A minibinder for a Prevotellaceae AhpC/TSA family antioxidant protein

The starting design is a 75-residue minibinder that lays two helices across strands and loops of its target, an AhpC/TSA family antioxidant protein from Prevotellaceae. All structures and binding effects described here, however plausible, are computed rather than measured.

Target sequence: MTSCLGKLEENAKVTDIVSVGQRLPEFAVTTSDGHLVSSGNLRGRASVIVLFSTQCKDCQRALPALQNVYNKYKARVTFVCISRAQSGNDVAAYWQAQGLDMPYSAQTDRSVYALFATAGIPRVYVADNNGIVRAIYVEKVNSDTLCRTLDGLIADDSI

Starting design: NDYFDRILQRIPRMLLRAKRRGWITEAEFEELLERVARLVRRQAGASEEEQERAAEALLEQAAREVAERRRRRRQ

A model of the two together, with the target as the first chain:
Amino acid sequence: MTSCLGKLEENAKVTDIVSVGQRLPEFAVTTSDGHLVSSGNLRGRASVIVLFSTQCKDCQRALPALQNVYNKYKARVTFVCISRAQSGNDVAAYWQAQGLDMPYSAQTDRSVYALFATAGIPRVYVADNNGIVRAIYVEKVNSDTLCRTLDGLIADDSI
Amino acid sequence: NDYFDRILQRIPRMLLRAKRRGWITEAEFEELLERVARLVRRQAGASEEEQERAAEALLEQAAREVAERRRRRRQ
Repeated sequence: MTSCLGKLEENAKVTDIVSVGQRLPEFAVTTSDGHLVSSGNLRGRASVIVLFSTQCKDCQRALPALQNVYNKYKARVTFVCISRAQSGNDVAAYWQAQGLDMPYSAQTDRSVYALFATAGIPRVYVADNNGIVRAIYVEKVNSDTLCRTLDGLIADDSI
Repeated sequence: NDYFDRILQRIPRMLLRAKRRGWITEAEFEELLERVARLVRRQAGASEEEQERAAEALLEQAAREVAERRRRRRQ
């Protein structure tokens, strides 16, 4: 019943700095497409924040799946991918090679990543229109589950 | 262009610290950061030298504007 999912959630909490129910940490980055993304300006709509490295095998599996989710939700949900200690040249080359177009911000250190967690990538944080974290997916990212979470948040915003 | 990327990381971090310290308002923070976003858009397709010079100029300008607002707030 709560077997595998409960165990995975408990393990993720050991490395979490940000937990479900908490406000996104204060951050600001610029993305590859020339936009500002900040914890402040993410409010007003649901958002998905992806912490990644293209050198990580789990990220290599997750990023194409996340691209498909992005294609479906980008009109209504703000996405930003933020690298963990990886240069813009490396991220750009990977995006080009894999045909990805999600907005990204290449951070060459761990300063933004460390606001969210101490270990583990990929990390996908889903925040509601008030900037409250509603879901966290670590290492193994299930696109169907992510889509269901986003659908729920979009329905709530219809007020 | 690693140098351009590093400067583009520094500006948002500097501005966020200034806002937390009360040296600039939320509105000023957003305005100054929007300049960074416009710089990235304008520099698409520019040479690396042009990108580096524009980023350095913006960093210097943003730092001066923060310092001036800090001084006025002290008075």

Along the binder's first helix, Gln9 and Arg13 meet the target loop from Gln107 to Asp109, while Pro12, Leu16, Lys19 and Arg20 cover target Glu26 to Ala28. The second helix rests on target Thr30 and Gly34 to Leu36. Each variant mutates the binder and is compared with the parent sequence, meaning the best design so far.

Does R13T/R20N undermine what the parent sequence does well? Binder Arg13 hydrogen-bonds to target Gln107 and forms a salt bridge with Asp109, while binder Arg20 holds target Glu26 by both backbone and side chain.

Result: Yes, predicted binding suffers, and no reliable pose emerges. Shorter, neutral side chains cannot keep the salt bridges, which may explain the loss.

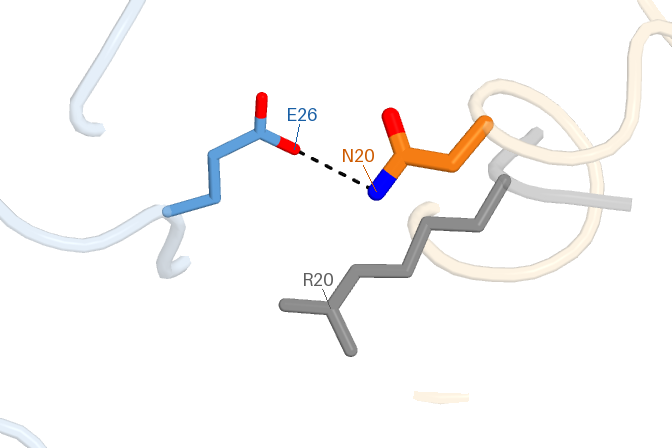
R20N is shown near target Glu26, with the old side chain gray, the new one orange and target residues blue. Dashes in these pictures mark polar contacts in a single prediction; some don't hold up in repeat predictions, and the text doesn't count them.

Is Q9L/R41H a stronger binder than the parent sequence? Binder Gln9 lies against target Gln107 and hydrogen-bonds to Thr108, and binder Arg41 bonds to the backbone of target Gly34.

Result: No, it is predicted to be far weaker, and its placement is uncertain. Leucine's side chain cannot hydrogen-bond and histidine has less reach than arginine, so either could be responsible.

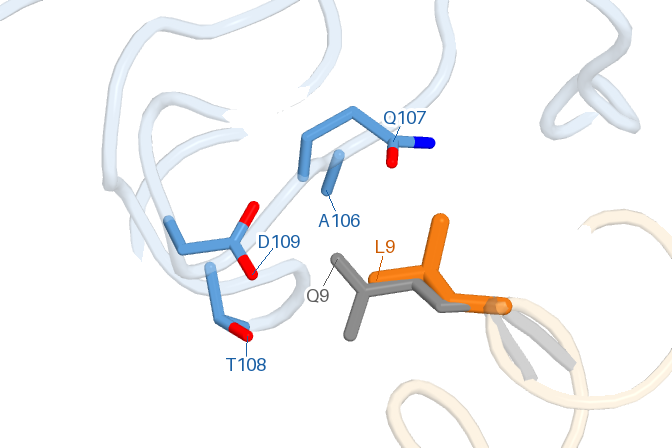
Q9L is overlaid on the parent's pose beside target Ala106 to Asp109.

Does D5A/R41K bind the target more tightly? Binder Asp5 and Arg41 hydrogen-bond to the target backbone at Gly88 and Gly34, respectively.

Result: No, modelled binding is weaker, with no dependable pose. Alanine gives up the first bond, and lysine may imitate arginine poorly at the second.

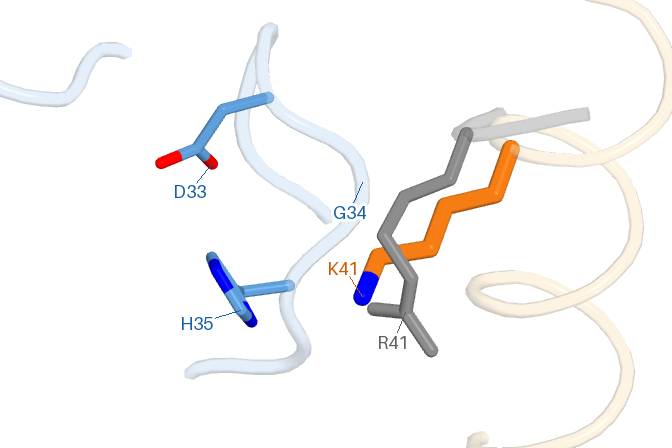
R41K is shown with target Asp33, Gly34 and His35.

Does I7T/P12V undercut the parent sequence? Binder Pro12 rests on target Ala28, whereas binder Ile7 has no lasting contact with the target.

Result: No, it improves predicted binding and becomes the parent sequence. Val12 still rests on target Ala28, and Thr7 stays off the interface. Binder Arg6 now touches target Thr108, and binder Arg13 moves its hydrogen bond from target Gln107 to Ser111. Removing a proline may make the helix more regular, though neither mutation is tested alone.

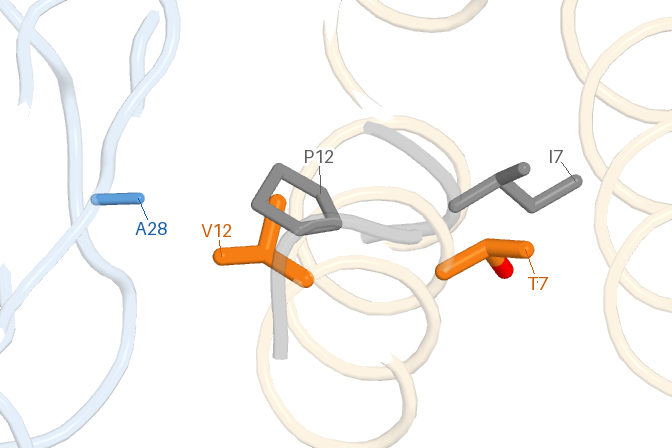
P12V and I7T are shown with target Ala28.

Is Q9F/R41P a stronger binder than this new parent? Binder Gln9 and Arg41 still hydrogen-bond to target Thr108 and Gly34, respectively.

Result: No, it is computed to be much weaker and cannot be placed reliably. Neither new side chain can supply those bonds, and proline probably distorts the second helix.

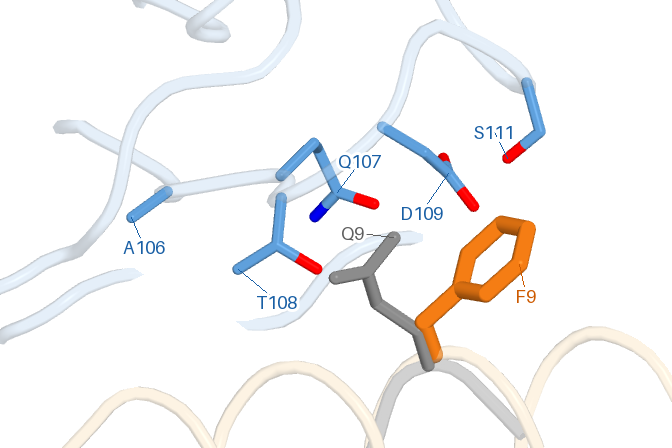
Q9F is overlaid on the parent's pose near target Gln107, Thr108 and Ser111.

Does A37E bind more tightly than the parent sequence? The small binder residue Ala37 sits against target His35.

Result: No, binding is expected to weaken. The binder shifts, with Glu37 on target Leu36 and binder Leu8 on target Thr30, and its N-terminal residues lose hydrogen bonds to target Ser87, Gly88 and Asn89. A larger, charged side chain seems to fit poorly here.

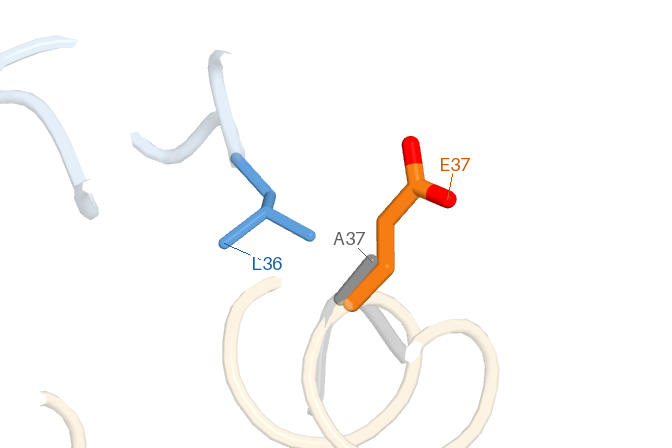
A37E is shown by target Leu36, with the old binder overlaid on the new pose.

Does R20Q/A37P erode the parent's hold on the target? Binder Arg20 pairs with target Glu26, and binder Ala37 touches target His35.

Result: Yes, the predicted loss is large, and the pose is unresolved. Likely causes are the missing salt bridge and a proline inside the second helix.

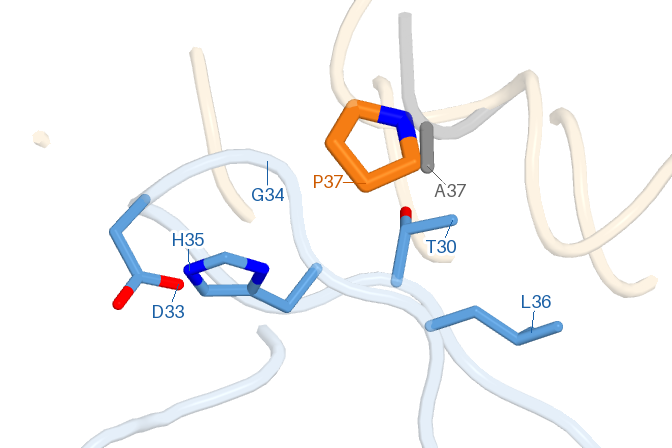
A37P is overlaid on the parent's pose near target Gly34, His35 and Leu36.

Is L16F/V40F a stronger binder? Binder Leu16 lies on target Glu26 and Phe27, and binder Val40 meets target Gly34.

Result: Yes, it is predicted to be far stronger, and both mutations are carried forward. Phe16 extends its contact to target Ala28, while Phe40 spans target Thr30, Thr31, Gly34 and His35. The pose shifts: binder Asn1 and Asp5 lose their hydrogen bonds, and binder Asp2 trades its bond to target Ser87 for one to the Gly88 backbone. The broad rings probably cover the strands more fully, although their separate shares are unknown.

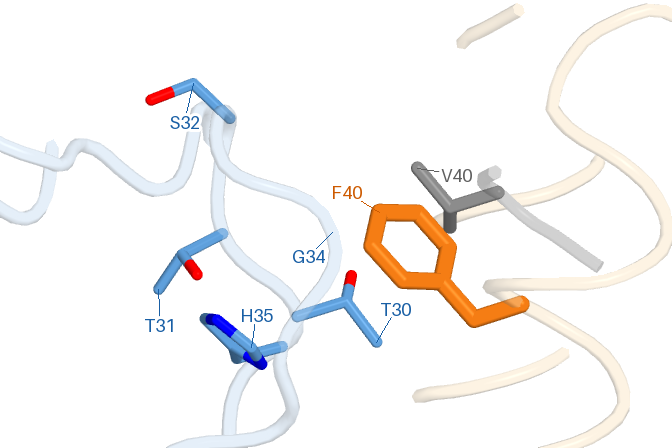
V40F is shown with target Thr30, Thr31, Gly34 and His35.

Does I11T/F29L tighten binding? Neither Ile11 nor Phe29 of the binder touches the target consistently.

Result: No, computed binding is far weaker, with no trustworthy pose. Target contacts do not explain this; the two residues may support the binder's own fold.

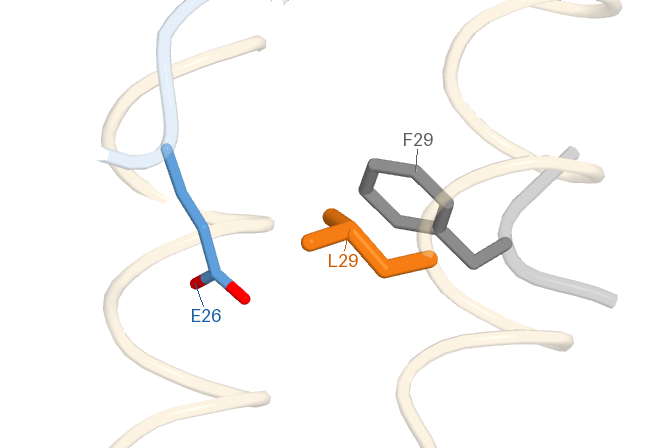
F29L is shown with target Glu26.

Does R13N/A37E undermine the parent sequence? Binder Arg13 hydrogen-bonds to target Ser111, and binder Ala37 now lies against target Leu36.

Result: Yes, predicted binding falls sharply, and placement is uncertain. A37E is already unfavorable alone on an earlier parent, and asparagine may be too short to bond to target Ser111.

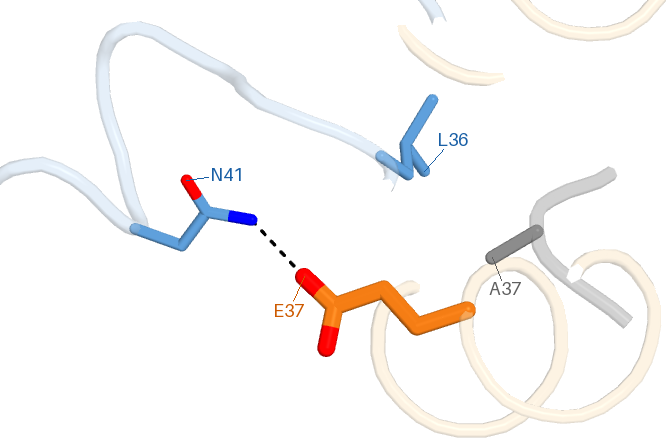
A37E is shown with target Leu36 and Asn41.

Is D2T/F40Q stronger than the parent sequence? Binder Asp2 touches target Ser87 and Thr108 and bonds to the Gly88 backbone, while binder Phe40 covers the patch around target Thr30 and Gly34.

Result: No, it is expected to be much weaker, and no clear pose forms. Replacing the ring with a flexible amide plausibly costs packing, though D2T may contribute.

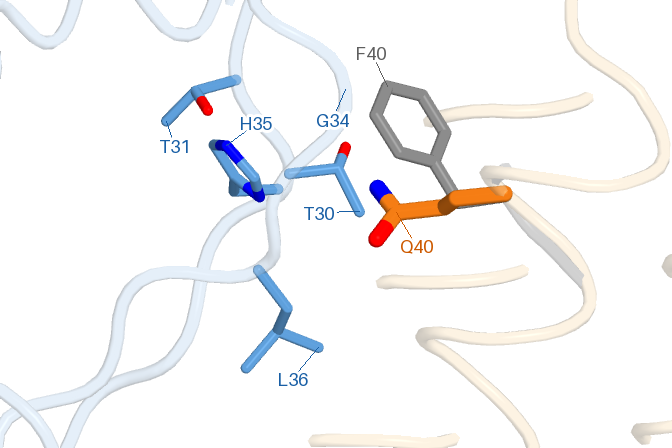
F40Q is overlaid on the parent's pose near target Thr30, Thr31, Gly34 and His35.

Does K19E/L33V bind more tightly? Binder Lys19 forms a salt bridge with target Glu26, and binder Leu33 touches target Ala28 and Leu36.

Result: No, modelled binding is far weaker and the pose is in doubt. Glutamate would be likely to repel target Glu26, and valine may not span the gap that leucine fills.

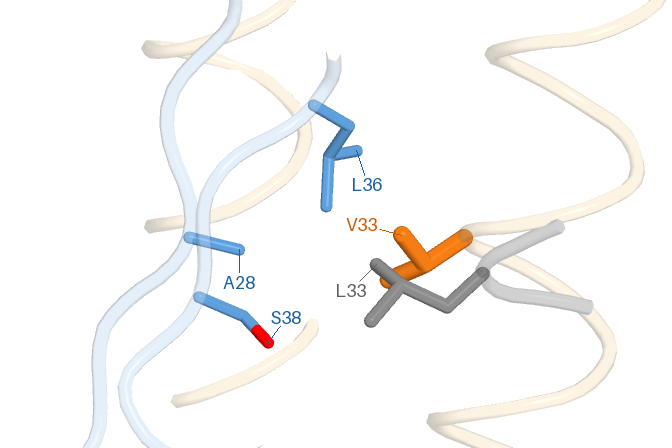
L33V is overlaid on the parent's pose beside target Ala28, Leu36 and Ser38.

Does R13S/A37F compromise the parent's interface? Binder Arg13 bonds to target Ser111, and binder Ala37 adjoins target Leu36.

Result: Yes, the predicted damage is severe, with no settled pose. Serine may lack the reach at position 13, and phenylalanine may crowd position 37.

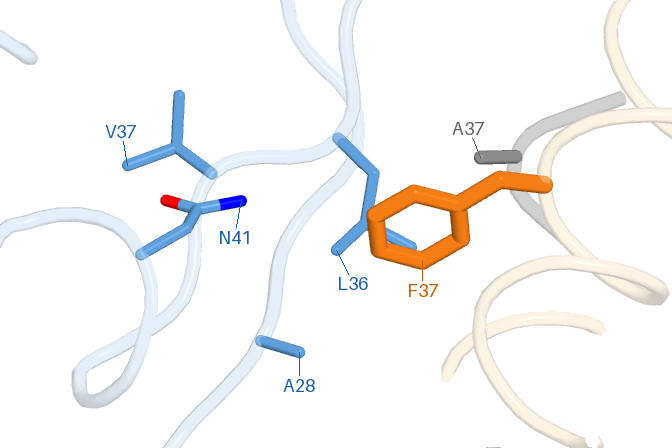
A37F is overlaid on the parent's pose near target Ala28, Leu36, Val37 and Asn41.

Is A37E/F40H a stronger binder? Binder Ala37 meets target Leu36, and binder Phe40 covers target Thr30, Thr31, Gly34 and His35.

Result: No, it is computed to be far weaker despite new polar contacts. Glu37 and His40 hydrogen-bond to the target backbone at Leu36 and Thr31, respectively, and binder Arg13 gains a salt bridge with target Asp109. Partly burying polar groups may cost more than these bonds repay.

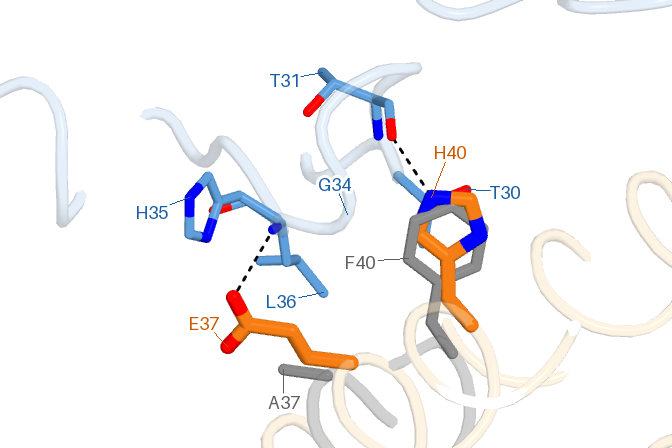
F40H and A37E are shown with target Thr30, Thr31 and Gly34 to Leu36.

Does A44Q bind the target more tightly? Ala44 lies in a binder loop and makes no regular contact with the target.

Result: Yes, binding is predicted to tighten, and the variant becomes the parent sequence. Gln44 reaches target Gly34, so the longer side chain probably helps by extending the interface.

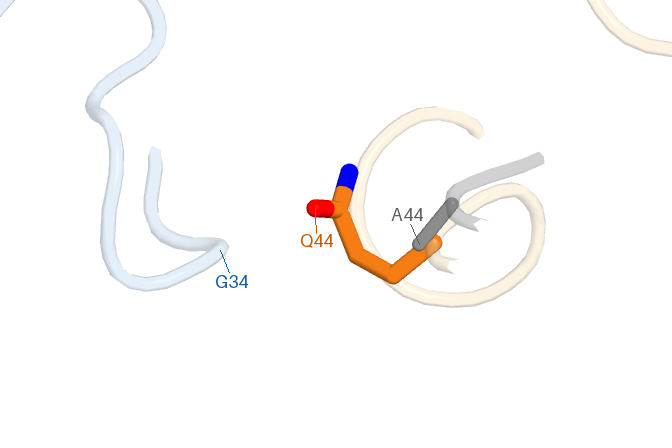
A44Q is shown with target Gly34.

Does R13N/A37E undermine a parent that carries Gln44? Binder Arg13 still bonds to target Ser111, and binder Ala37 still touches target Leu36.

Result: Yes, predicted binding drops steeply. Asn13 only grazes target Ser111, while Glu37 stays against target Leu36. The lost hydrogen bond and an awkwardly placed charge are plausible causes.

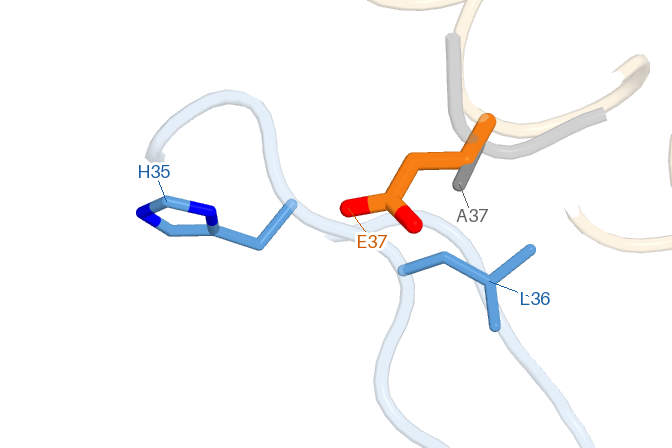
A37E is shown with target His35 and Leu36.

The best design overall is I7T/P12V/L16F/V40F/A44Q, which has a confidently modelled interface and is predicted to bind far better than the start.

Final sequence: NDYFDRTLQRIVRMLFRAKRRGWITEAEFEELLERVARLFRRQQGASEEEQERAAEALLEQAAREVAERRRRRRQ

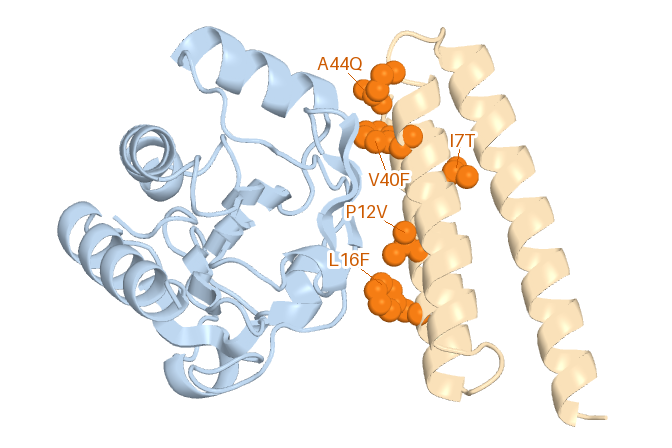
The final complex shows the target in pale blue and the binder in pale orange, with mutated side chains as orange spheres.

What does this target want from a binder? The predictions favor broad nonpolar coverage of its strands: phenylalanine at binder position 16 over target Glu26 to Ala28, and at position 40 over target Thr30, Thr31, Gly34 and His35. Binder Val12, Leu33 and a small Ala37 fill in around the rings, and Gln44 extends the edge. Polar binder residues frame this patch, with Asp2 at target Gly88, Gln9 at the target Ala28 backbone, a long Arg13 at target Ser111 and a positive Lys19 at target Glu26.

The predictions disfavor prolines within the helices, bulk or negative charge at binder position 37, polar replacements at 40, shorter side chains at 13, and trimming binder Ile11 and Phe29. Only A37E and A44Q are tested alone, so the other preferences are inferred from paired mutations.